# Substitutions in a nanobody against an Enterococcus rivorum protein

The target was a peptidase S74 domain-containing protein from Enterococcus rivorum, possibly represented here by a single domain.

Target sequence: MNIEYGIFDAKGFTKHPTIGFDKEYIALEDLLNVDHLSITLDDILRDIKLVEDKHSLIQKIGSERSLAEITENQVTIYDLFEDMVDEEDVYPLVILSLEQFKTIVLNWKQKREELIKLIDND

Starting nanobody (VHH), 125 residues: QVQLVESGGGSVQAGGSLRLSCAASGQISAYLNRGWFRQAPGKEREGVAALSYSGRSTYYADSVKGRFTVSLDNAKNTVYLQMNSLKPEDTALYYCAAGLGLLWLLLLEAAYKYWGQGTQVTVSA

Here is the predicted structure of the unmutated complex.
Amino acid sequence: MNIEYGIFDAKGFTKHPTIGFDKEYIALEDLLNVDHLSITLDDILRDIKLVEDKHSLIQKIGSERSLAEITENQVTIYDLFEDMVDEEDVYPLVILSLEQFKTIVLNWKQKREELIKLIDND
Amino acid sequence: QVQLVESGGGSVQAGGSLRLSCAASGQISAYLNRGWFRQAPGKEREGVAALSYSGRSTYYADSVKGRFTVSLDNAKNTVYLQMNSLKPEDTALYYCAAGLGLLWLLLLEAAYKYWGQGTQVTVSA
Repeated sequence: MNIEYGIFDAKGFTKHPTIGFDKEYIALEDLLNVDHLSITLDDILRDIKLVEDKHSLIQKIGSERSLAEITENQVTIYDLFEDMVDEEDVYPLVILSLEQFKTIVLNWKQKREELIKLIDND
Repeated sequence: QVQLVESGGGSVQAGGSLRLSCAASGQISAYLNRGWFRQAPGKEREGVAALSYSGRSTYYADSVKGRFTVSLDNAKNTVYLQMNSLKPEDTALYYCAAGLGLLWLLLLEAAYKYWGQGTQVTVSA
């Protein structure tokens, strides 16, 4: 898994942090570019904590197209459009350990905060 | 296969309004994100406005924020671009686009697979 942090910087558009992944992890990329979503990284971390603390067996959180199912044993991120689009356009299933997913989200949260400071100081 | 048909272009004086329509048809068209692009003579095509397939997320180029509004009529599978306070600089051929690209790419052409033929908007001083 290769992770790439960046800044969306196109003339005439508001800048924001971005996270990129290899093609097999596009559902995770769709989920974690939160500047375009109604959810936040803290919402995801809250759901992780509810599962870790055994307040919930499962938590579900997603973008418009990608849904993460968070359990103590694993996190599965899948395409809500699986039955609606051509096979070549379906997002591959992503399976991570809970600890892997938590680490990705925490590292991204920290990097996103650093990139916002760079954008604001530019 | 998806088909997009733009309509509503025309000529107006500066300060006027126009409403562009983009009707989509074909298999899977209800699941596609939509975008509006424009191309003035001698310039590269640029993103203007976009919305997610559900219409819940909308995006605008800085040059049109507060003047243009994109919306979705689910029943007609039609996206609209309401253009208010038009300026001569808004003169261009306007294209509707549809695709499965990621939401953070919706103002870029790379997010879109299907394109309309364009409708001309001309704004005179």

The target's site combined two hydrophobic patches, Phe8/Phe13 and Phe81/Met84/Val85, with acidic residues including Glu29, Asp30, Glu64 and Asp89. The nanobody met it with its three binding loops, CDR1 to CDR3, and some framework.

All structures and outcomes here were computational predictions, untested by experiment. Numbering is sequential along each chain rather than by an antibody scheme, and residues below belong to the binder unless assigned to the target. Each mutant was compared with its parent, the best design up to that point.

## Mutant 1: tyrosine 53 to serine, leucine 103 to tryptophan

This pair gave a large loss in predicted affinity. In the parent, Tyr53 of CDR2 hydrogen-bonded to the backbone of target Glu64 and lay against target Phe81, while Leu103 of CDR3 only grazed the surface. The mutant could not be placed reliably, so neither the lost ring nor the added bulk could be blamed.

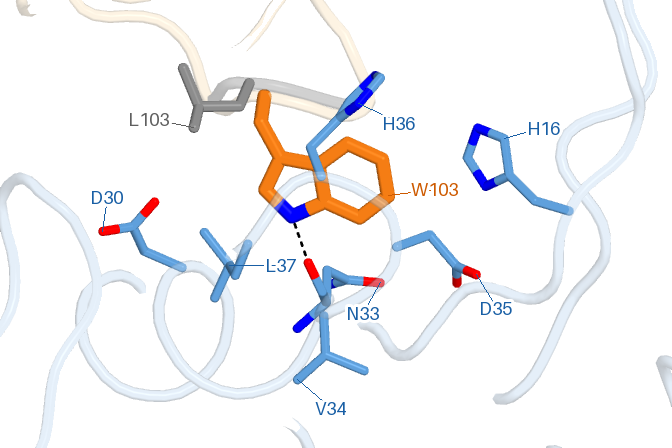
Leucine 103 to tryptophan near target His36 and Leu37, with the old side chain gray, the new one orange and target residues blue. In every panel, a dashed line is a polar contact in that particular model; the text counts only contacts that most of the models share.

## Mutant 2: alanine 30 to asparagine, tryptophan 104 to tyrosine

The modelled interface was likely better than the parent's. Position 30 in CDR1 made no stable contact in either form. In CDR3, Tyr104 kept tryptophan's contacts with target Thr18, Asn33 and His36, gave up target Phe8, and hydrogen-bonded to target Glu29. A hydroxyl suits a carboxylate partner, which plausibly explained the gain. Leu102 also reached target Tyr91. Both substitutions were carried forward.

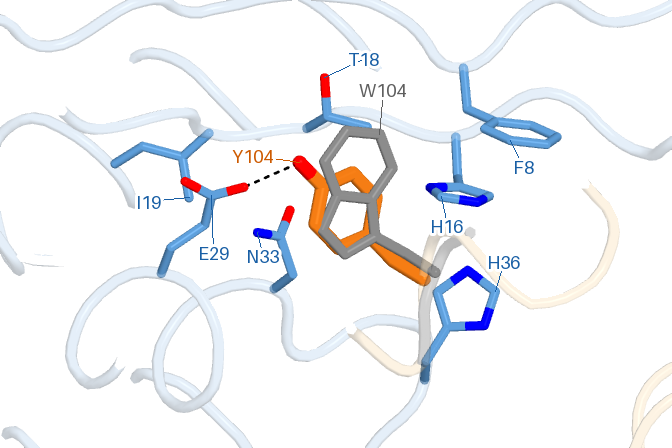
Tryptophan 104 to tyrosine among target Phe8, Thr18, Glu29 and Asn33.

## Mutant 3: serine 52 to threonine, serine 57 to threonine, leucine 107 to proline, leucine 108 to alanine

The model suggested higher affinity than before. Both CDR2 threonines preserved the hydrogen bonds to target Glu64, and Thr52 added packing there. In CDR3, Ala108 still touched target Phe8, now joined by Pro107, Leu105 and Tyr104. Smaller side chains may have let the loop settle around that ring, offsetting the loss of Tyr59's hydrogen bond to target His36. All four substitutions were kept.

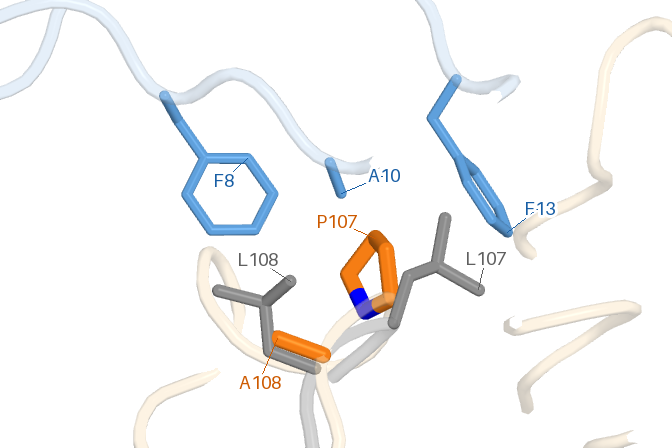
Leucine 107 to proline and leucine 108 to alanine beside target Phe8 and Phe13.

## Mutant 4: threonine 52 to aspartate, leucine 102 to valine

Predicted binding deteriorated sharply. Asp52 replaced a hydrogen bond to target Glu64 with a nearby like charge. Leu102 had spanned target Ile26, Glu29, Asp30 and Tyr91, but the shorter valine reached only the first. Repulsion and lost packing probably both contributed, and the parent stayed.

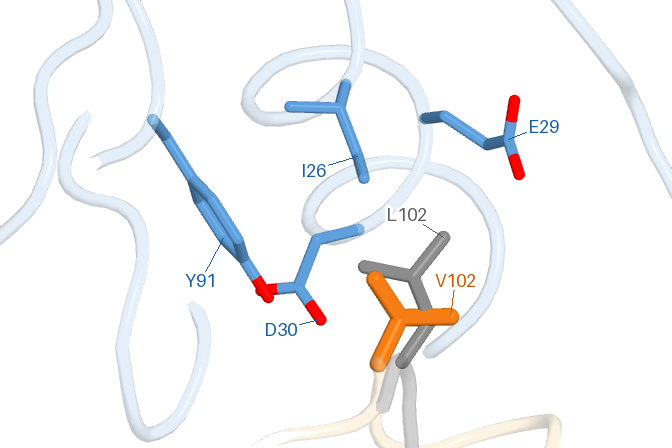
Leucine 102 to valine with target Ile26, Glu29, Asp30 and Tyr91.

## Mutant 5: tyrosine 31, tyrosine 59, leucine 100 and leucine 103 to phenylalanine

This mutant was predicted to underperform the parent and was dropped. Phe59 lost tyrosine's packing against target His36, one possible cost. Phe31 added target Val85, Phe100 kept leucine's partners, and Phe103 moved from target Glu64 to target Val34, so the contacts offered no decisive explanation.

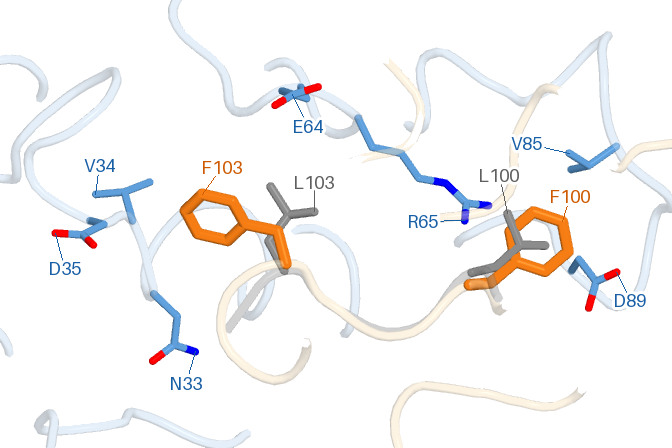
Leucines 100 and 103 to phenylalanine near target Val34, Glu64, Val85 and Asp89.

## Mutant 6: isoleucine 28 to valine, tyrosine 31 to phenylalanine, leucine 105 to isoleucine, proline 107 to phenylalanine

The result was a steep drop in predicted affinity. The CDR1 contacts changed little, but CDR3 withdrew from target Phe8: positions 104, 107 and 108 lost it, and Ile105 merely brushed it. The bulky Phe107 or beta-branched Ile105 may have distorted the loop. None was retained.

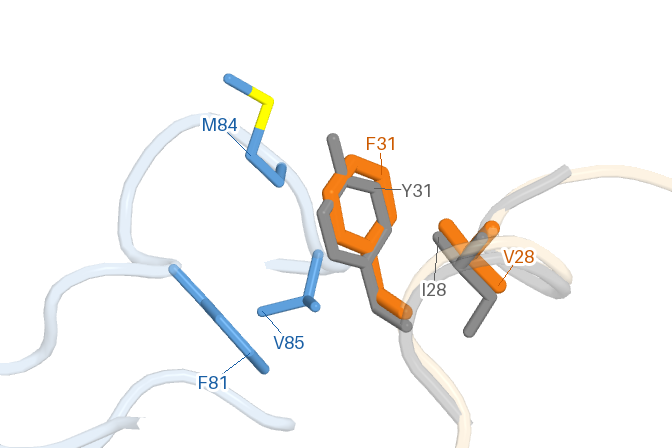
Tyrosine 31 to phenylalanine and isoleucine 28 to valine near target Phe81, Met84 and Val85.

## Mutant 7: isoleucine 28 to arginine, serine 54 to lysine, leucine 100 to aspartate, leucine 102 to tryptophan

The computed interface was likely far worse than that of the parent, which was kept. No dependable binding arrangement emerged, leaving only conjecture. Lys54 removed a hydroxyl that had bonded to target Glu64, Asp100 put an acid where leucine had touched target Val85 and Asp89, and Trp102 may have been too large.

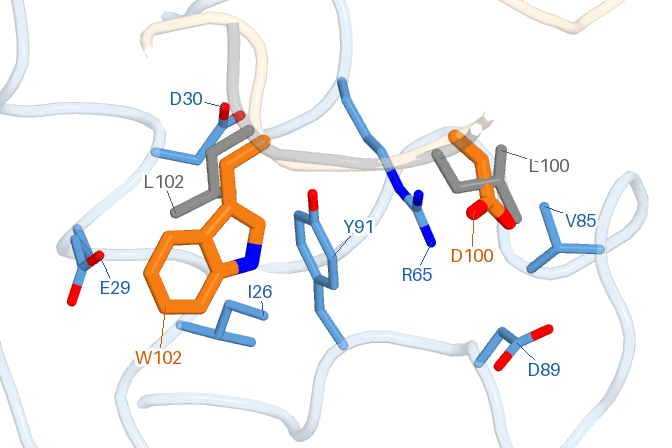
Leucine 102 to tryptophan and leucine 100 to aspartate with target Ile26, Val85, Asp89 and Tyr91.

## Mutant 8: serine 54 to arginine, tyrosine 59 to serine, leucine 100 to histidine, leucine 105 to methionine

The model put affinity much lower than before. Despite its complementary charge, Arg54 scarcely met target Glu64, to which serine had hydrogen-bonded, and Ser59 no longer reached target His36. His100 and Met105 kept the old partners, making CDR2 the likelier source of the loss. The mutant was discarded.

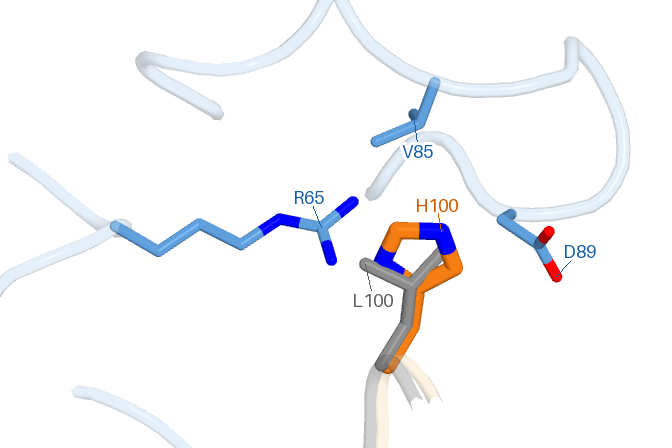
Leucine 100 to histidine beside target Arg65, Val85 and Asp89.

## Mutant 9: tyrosine 59 to glutamate, tyrosine 104 to arginine

With this pair, the binder was expected to fall far short of the parent, so neither was kept. Glu59 hydrogen-bonded to target His36, and Arg104 formed a salt bridge with target Glu29 but lost target Phe8 and His16. Charged groups pay to shed water, and these new bonds apparently could not replace aromatic packing.

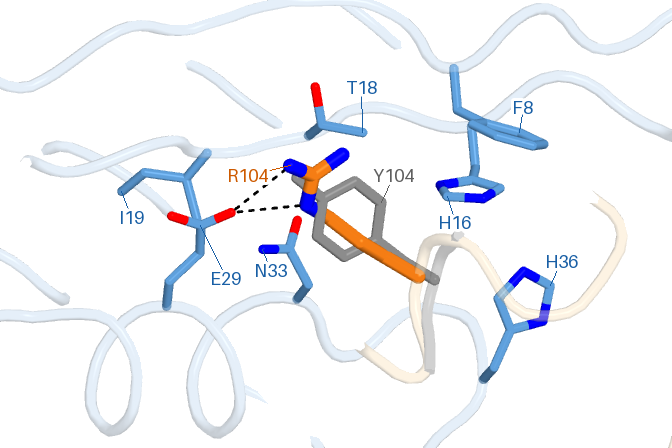
Tyrosine 104 to arginine among target Phe8, His16, Thr18 and Glu29.

## Mutant 10: tyrosine 53 to leucine, arginine 56 to serine

Modelled binding worsened greatly. Leu53 still touched target Phe81 but lost tyrosine's packing and hydrogen bond with target Glu64, and Thr57 lost its bond there too. Position 56 was marginal before and after, which pointed to the missing tyrosine without isolating it. The parent stood.

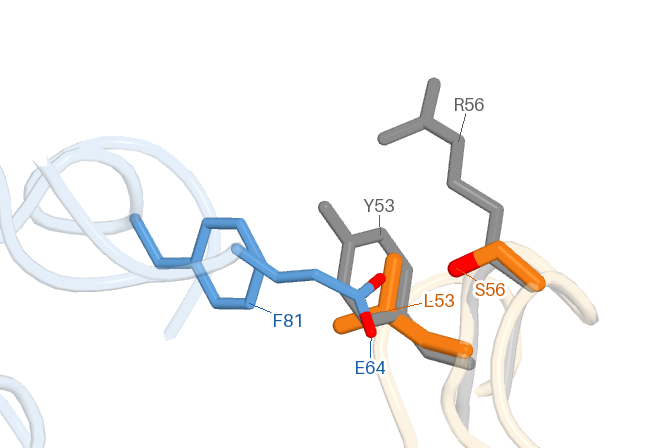
Tyrosine 53 to leucine and arginine 56 to serine near target Glu64 and Phe81.

## Mutant 11: threonine 52 to lysine, alanine 108 to isoleucine

These substitutions brought a large predicted affinity loss and were dropped. Lys52 made a salt bridge with target Glu64, and Ile108 still met target Phe8. However, Thr57 lost its hydrogen bond, Leu102 lost target Tyr91, and Tyr104 lost target Phe8. The larger side chains may have displaced their neighbours.

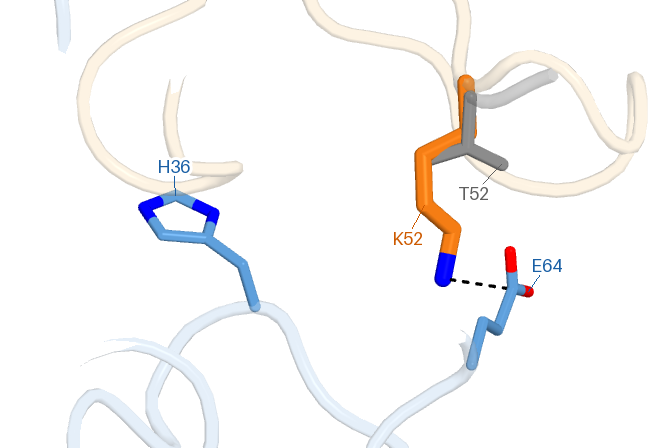
Threonine 52 to lysine with target His36 and Glu64.

## Mutant 12: isoleucine 28 to valine, leucine 100 to isoleucine, leucine 102 to isoleucine, tyrosine 104 to leucine

The predicted interface was likely much poorer than the parent's. Ile102 lost target Glu29 and Tyr91, while Leu104, lacking both ring and hydroxyl, lost target Phe8 and Glu29. A new backbone hydrogen bond from Ile100 to target Arg65 and a salt bridge from Lys113 to target Asp89 seemingly did not compensate. The parent remained.

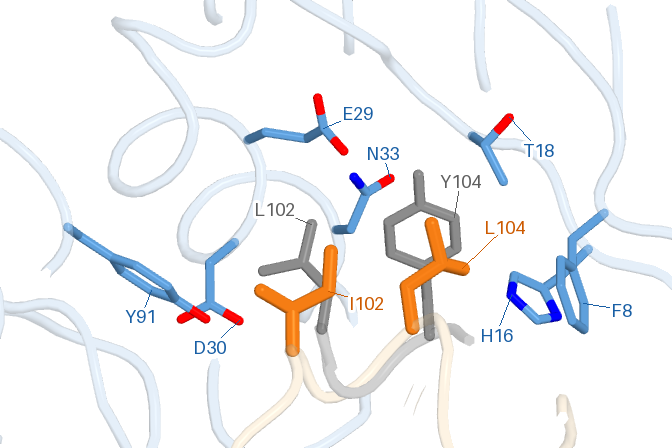
Tyrosine 104 to leucine and leucine 102 to isoleucine near target Phe8, Glu29 and Tyr91.

## Mutant 13: tyrosine 31 to isoleucine, leucine 103 to proline

The model indicated that affinity rose. Both positions actually gave up packing: Ile31 left target Phe81 and Met84, and Pro103 left target Glu64. Elsewhere in CDR1, Ser29 gained contact with target Val85 and a hydrogen bond to target Asp86, and Leu32 reached target Arg65. The benefit was probably indirect, through a repositioned CDR1 or a proline-stiffened CDR3, and came although Thr57 lost its hydrogen bond and Tyr104 left target Phe8. Both substitutions were carried forward.

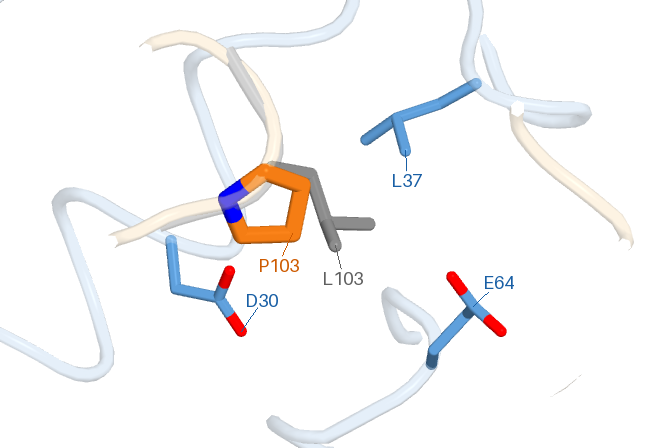
Leucine 103 to proline with target Asp30, Leu37 and Glu64.

## Mutant 14: threonine 52 to histidine, tyrosine 59 to asparagine, leucine 102 to glutamate, tyrosine 104 to arginine

This mutant trailed the parent by a wide margin in predicted binding and was rejected. Four contacting side chains changed at once, and the model found no trustworthy placement. One possible cause was Glu102, an acid where leucine had rested against target Glu29 and Asp30.

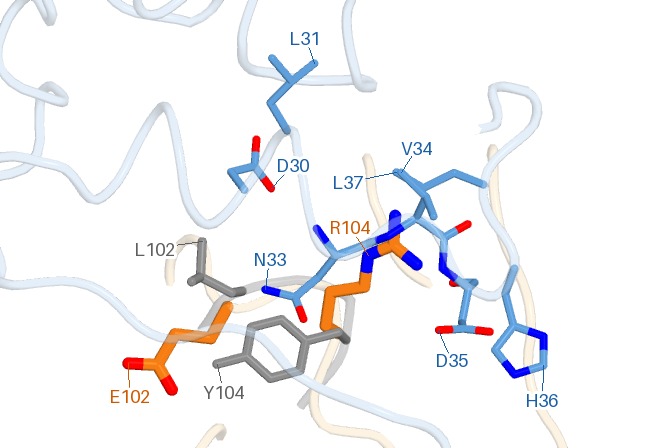
Tyrosine 104 to arginine and leucine 102 to glutamate, laid onto the parent's pose near target Asp30, Asn33 and His36.

## Mutant 15: arginine 56 to alanine, tyrosine 104 to lysine

Computed binding declined steeply. Arg56 had made only a glancing contact. Lys104 formed a salt bridge with target Glu29 and bonded to the backbone of target Ile19, but lost both packing and a backbone hydrogen bond with target His16. As with arginine, charge seemed a poor exchange for the ring, and the parent was retained.

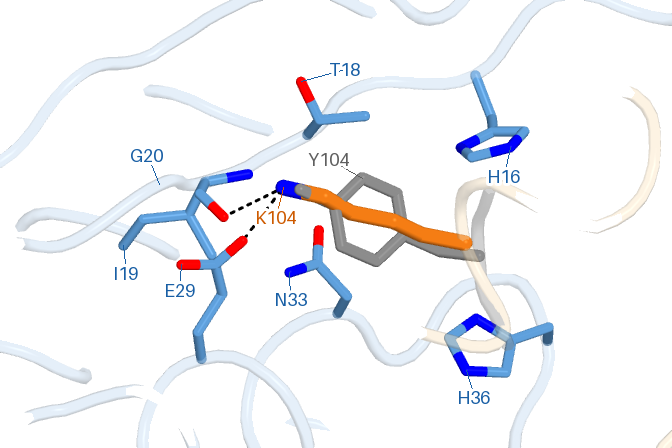
Tyrosine 104 to lysine among target His16, Ile19 and Glu29.

## Mutant 16: asparagine 30 to serine, isoleucine 31 to tyrosine, threonine 52 to serine, alanine 108 to isoleucine

This set gave a loss in predicted affinity and was not kept. Ser52 and Ile108 held the existing partners, Tyr31 regained target Phe81 and Met84, and Tyr53 and Thr57 bonded again to target Glu64. Yet the contacts that Ser29 and Leu32 had gained in mutant 13 vanished, suggesting that the parent's CDR1 arrangement was worth more.

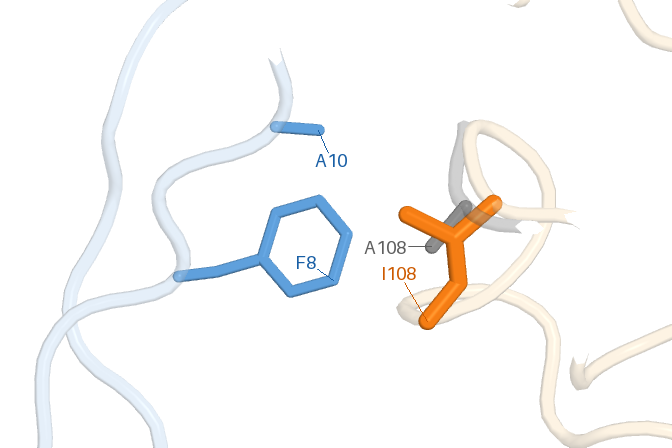
Alanine 108 to isoleucine beside target Phe8 and Ala10.

## Mutant 17: tyrosine 104 to methionine, proline 107 to isoleucine

The modelled interface was likely far weaker than the parent's. Met104 lost the hydrogen bonds to target His16 and Glu29. Ile107 kept proline's partners, but Leu105 and Ala108 came away from target Phe8, perhaps because proline had shaped the loop. Both substitutions were discarded.

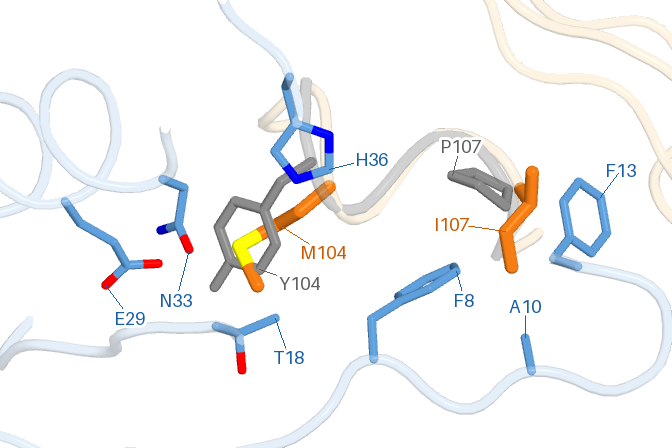
Tyrosine 104 to methionine and proline 107 to isoleucine near target Phe8, Phe13, Thr18 and Glu29.

## Mutant 18: tyrosine 59 to tryptophan, leucine 100 to tyrosine

The model suggested lower affinity than before, and the parent stayed. Trp59 exchanged target Phe13 for target His16, and Tyr100 added target Val85. Meanwhile Ser29 lost target Val85 and Asp86, and Leu32 lost target Arg65. The larger ring at position 100 may have competed with CDR1 for that surface.

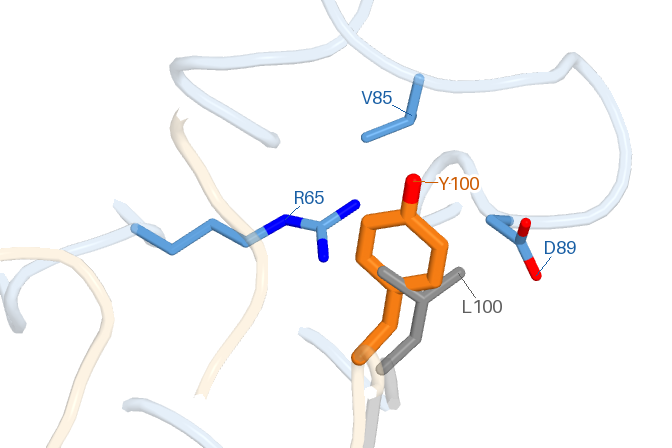
Leucine 100 to tyrosine beside target Arg65, Val85 and Asp89.

## The final design and what the predictions favored

Mutant 13 was the best design, predicted to bind far better than the start. It had accumulated Asn30, Ile31, Thr52, Thr57, Pro103, Tyr104, Pro107 and Ala108.

Final sequence: QVQLVESGGGSVQAGGSLRLSCAASGQISNILNRGWFRQAPGKEREGVAALTYSGRTTYYADSVKGRFTVSLDNAKNTVYLQMNSLKPEDTALYYCAAGLGLPYLLPAEAAYKYWGQGTQVTVSA

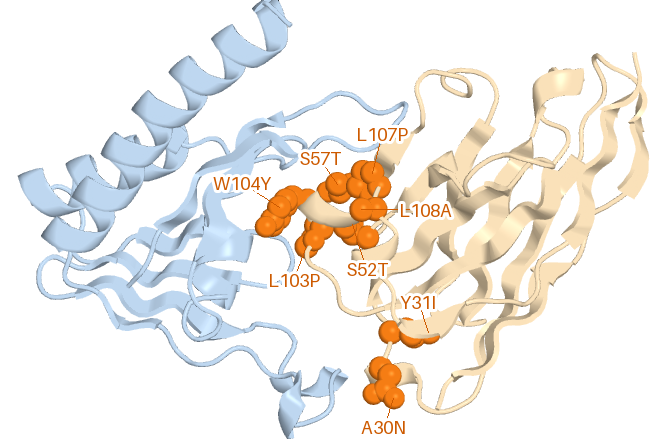
The final complex, with the target pale blue, the binder pale orange and side chains that differ from the start as orange spheres.

Every mutant combined substitutions, so preferences at single positions remained inferences. In CDR3, the predictions favored tyrosine at 104, offering a ring to target His16 and Thr18 and a hydroxyl to target Glu29. They also favored leucine at 102 against target Ile26 and Tyr91, leucine at 100, and a compact Leu105, Pro107 and Ala108 cluster around target Phe8.

In CDR2, they favored small hydroxyl side chains at 52 and 54 for target Glu64, with Tyr53 against target Phe81 and Tyr59 against target Phe13 and His36. Framework Ala61 and Asp62 held the target's Gly12/Phe13 loop. Ile31 and Pro103 were favored as a pair, alongside CDR1 contacts made by Ser29 and Leu32.

The changes to avoid were charged residues at 52, 54, 102 or 104, replacement of the tyrosines at 53, 59 or 104, and added bulk at 100, 107 or 108. Although the site was acidic, every mutant that gained a salt bridge was predicted to bind much worse, and the predictions favored neutral hydrogen-bond donors and closely fitted packing instead.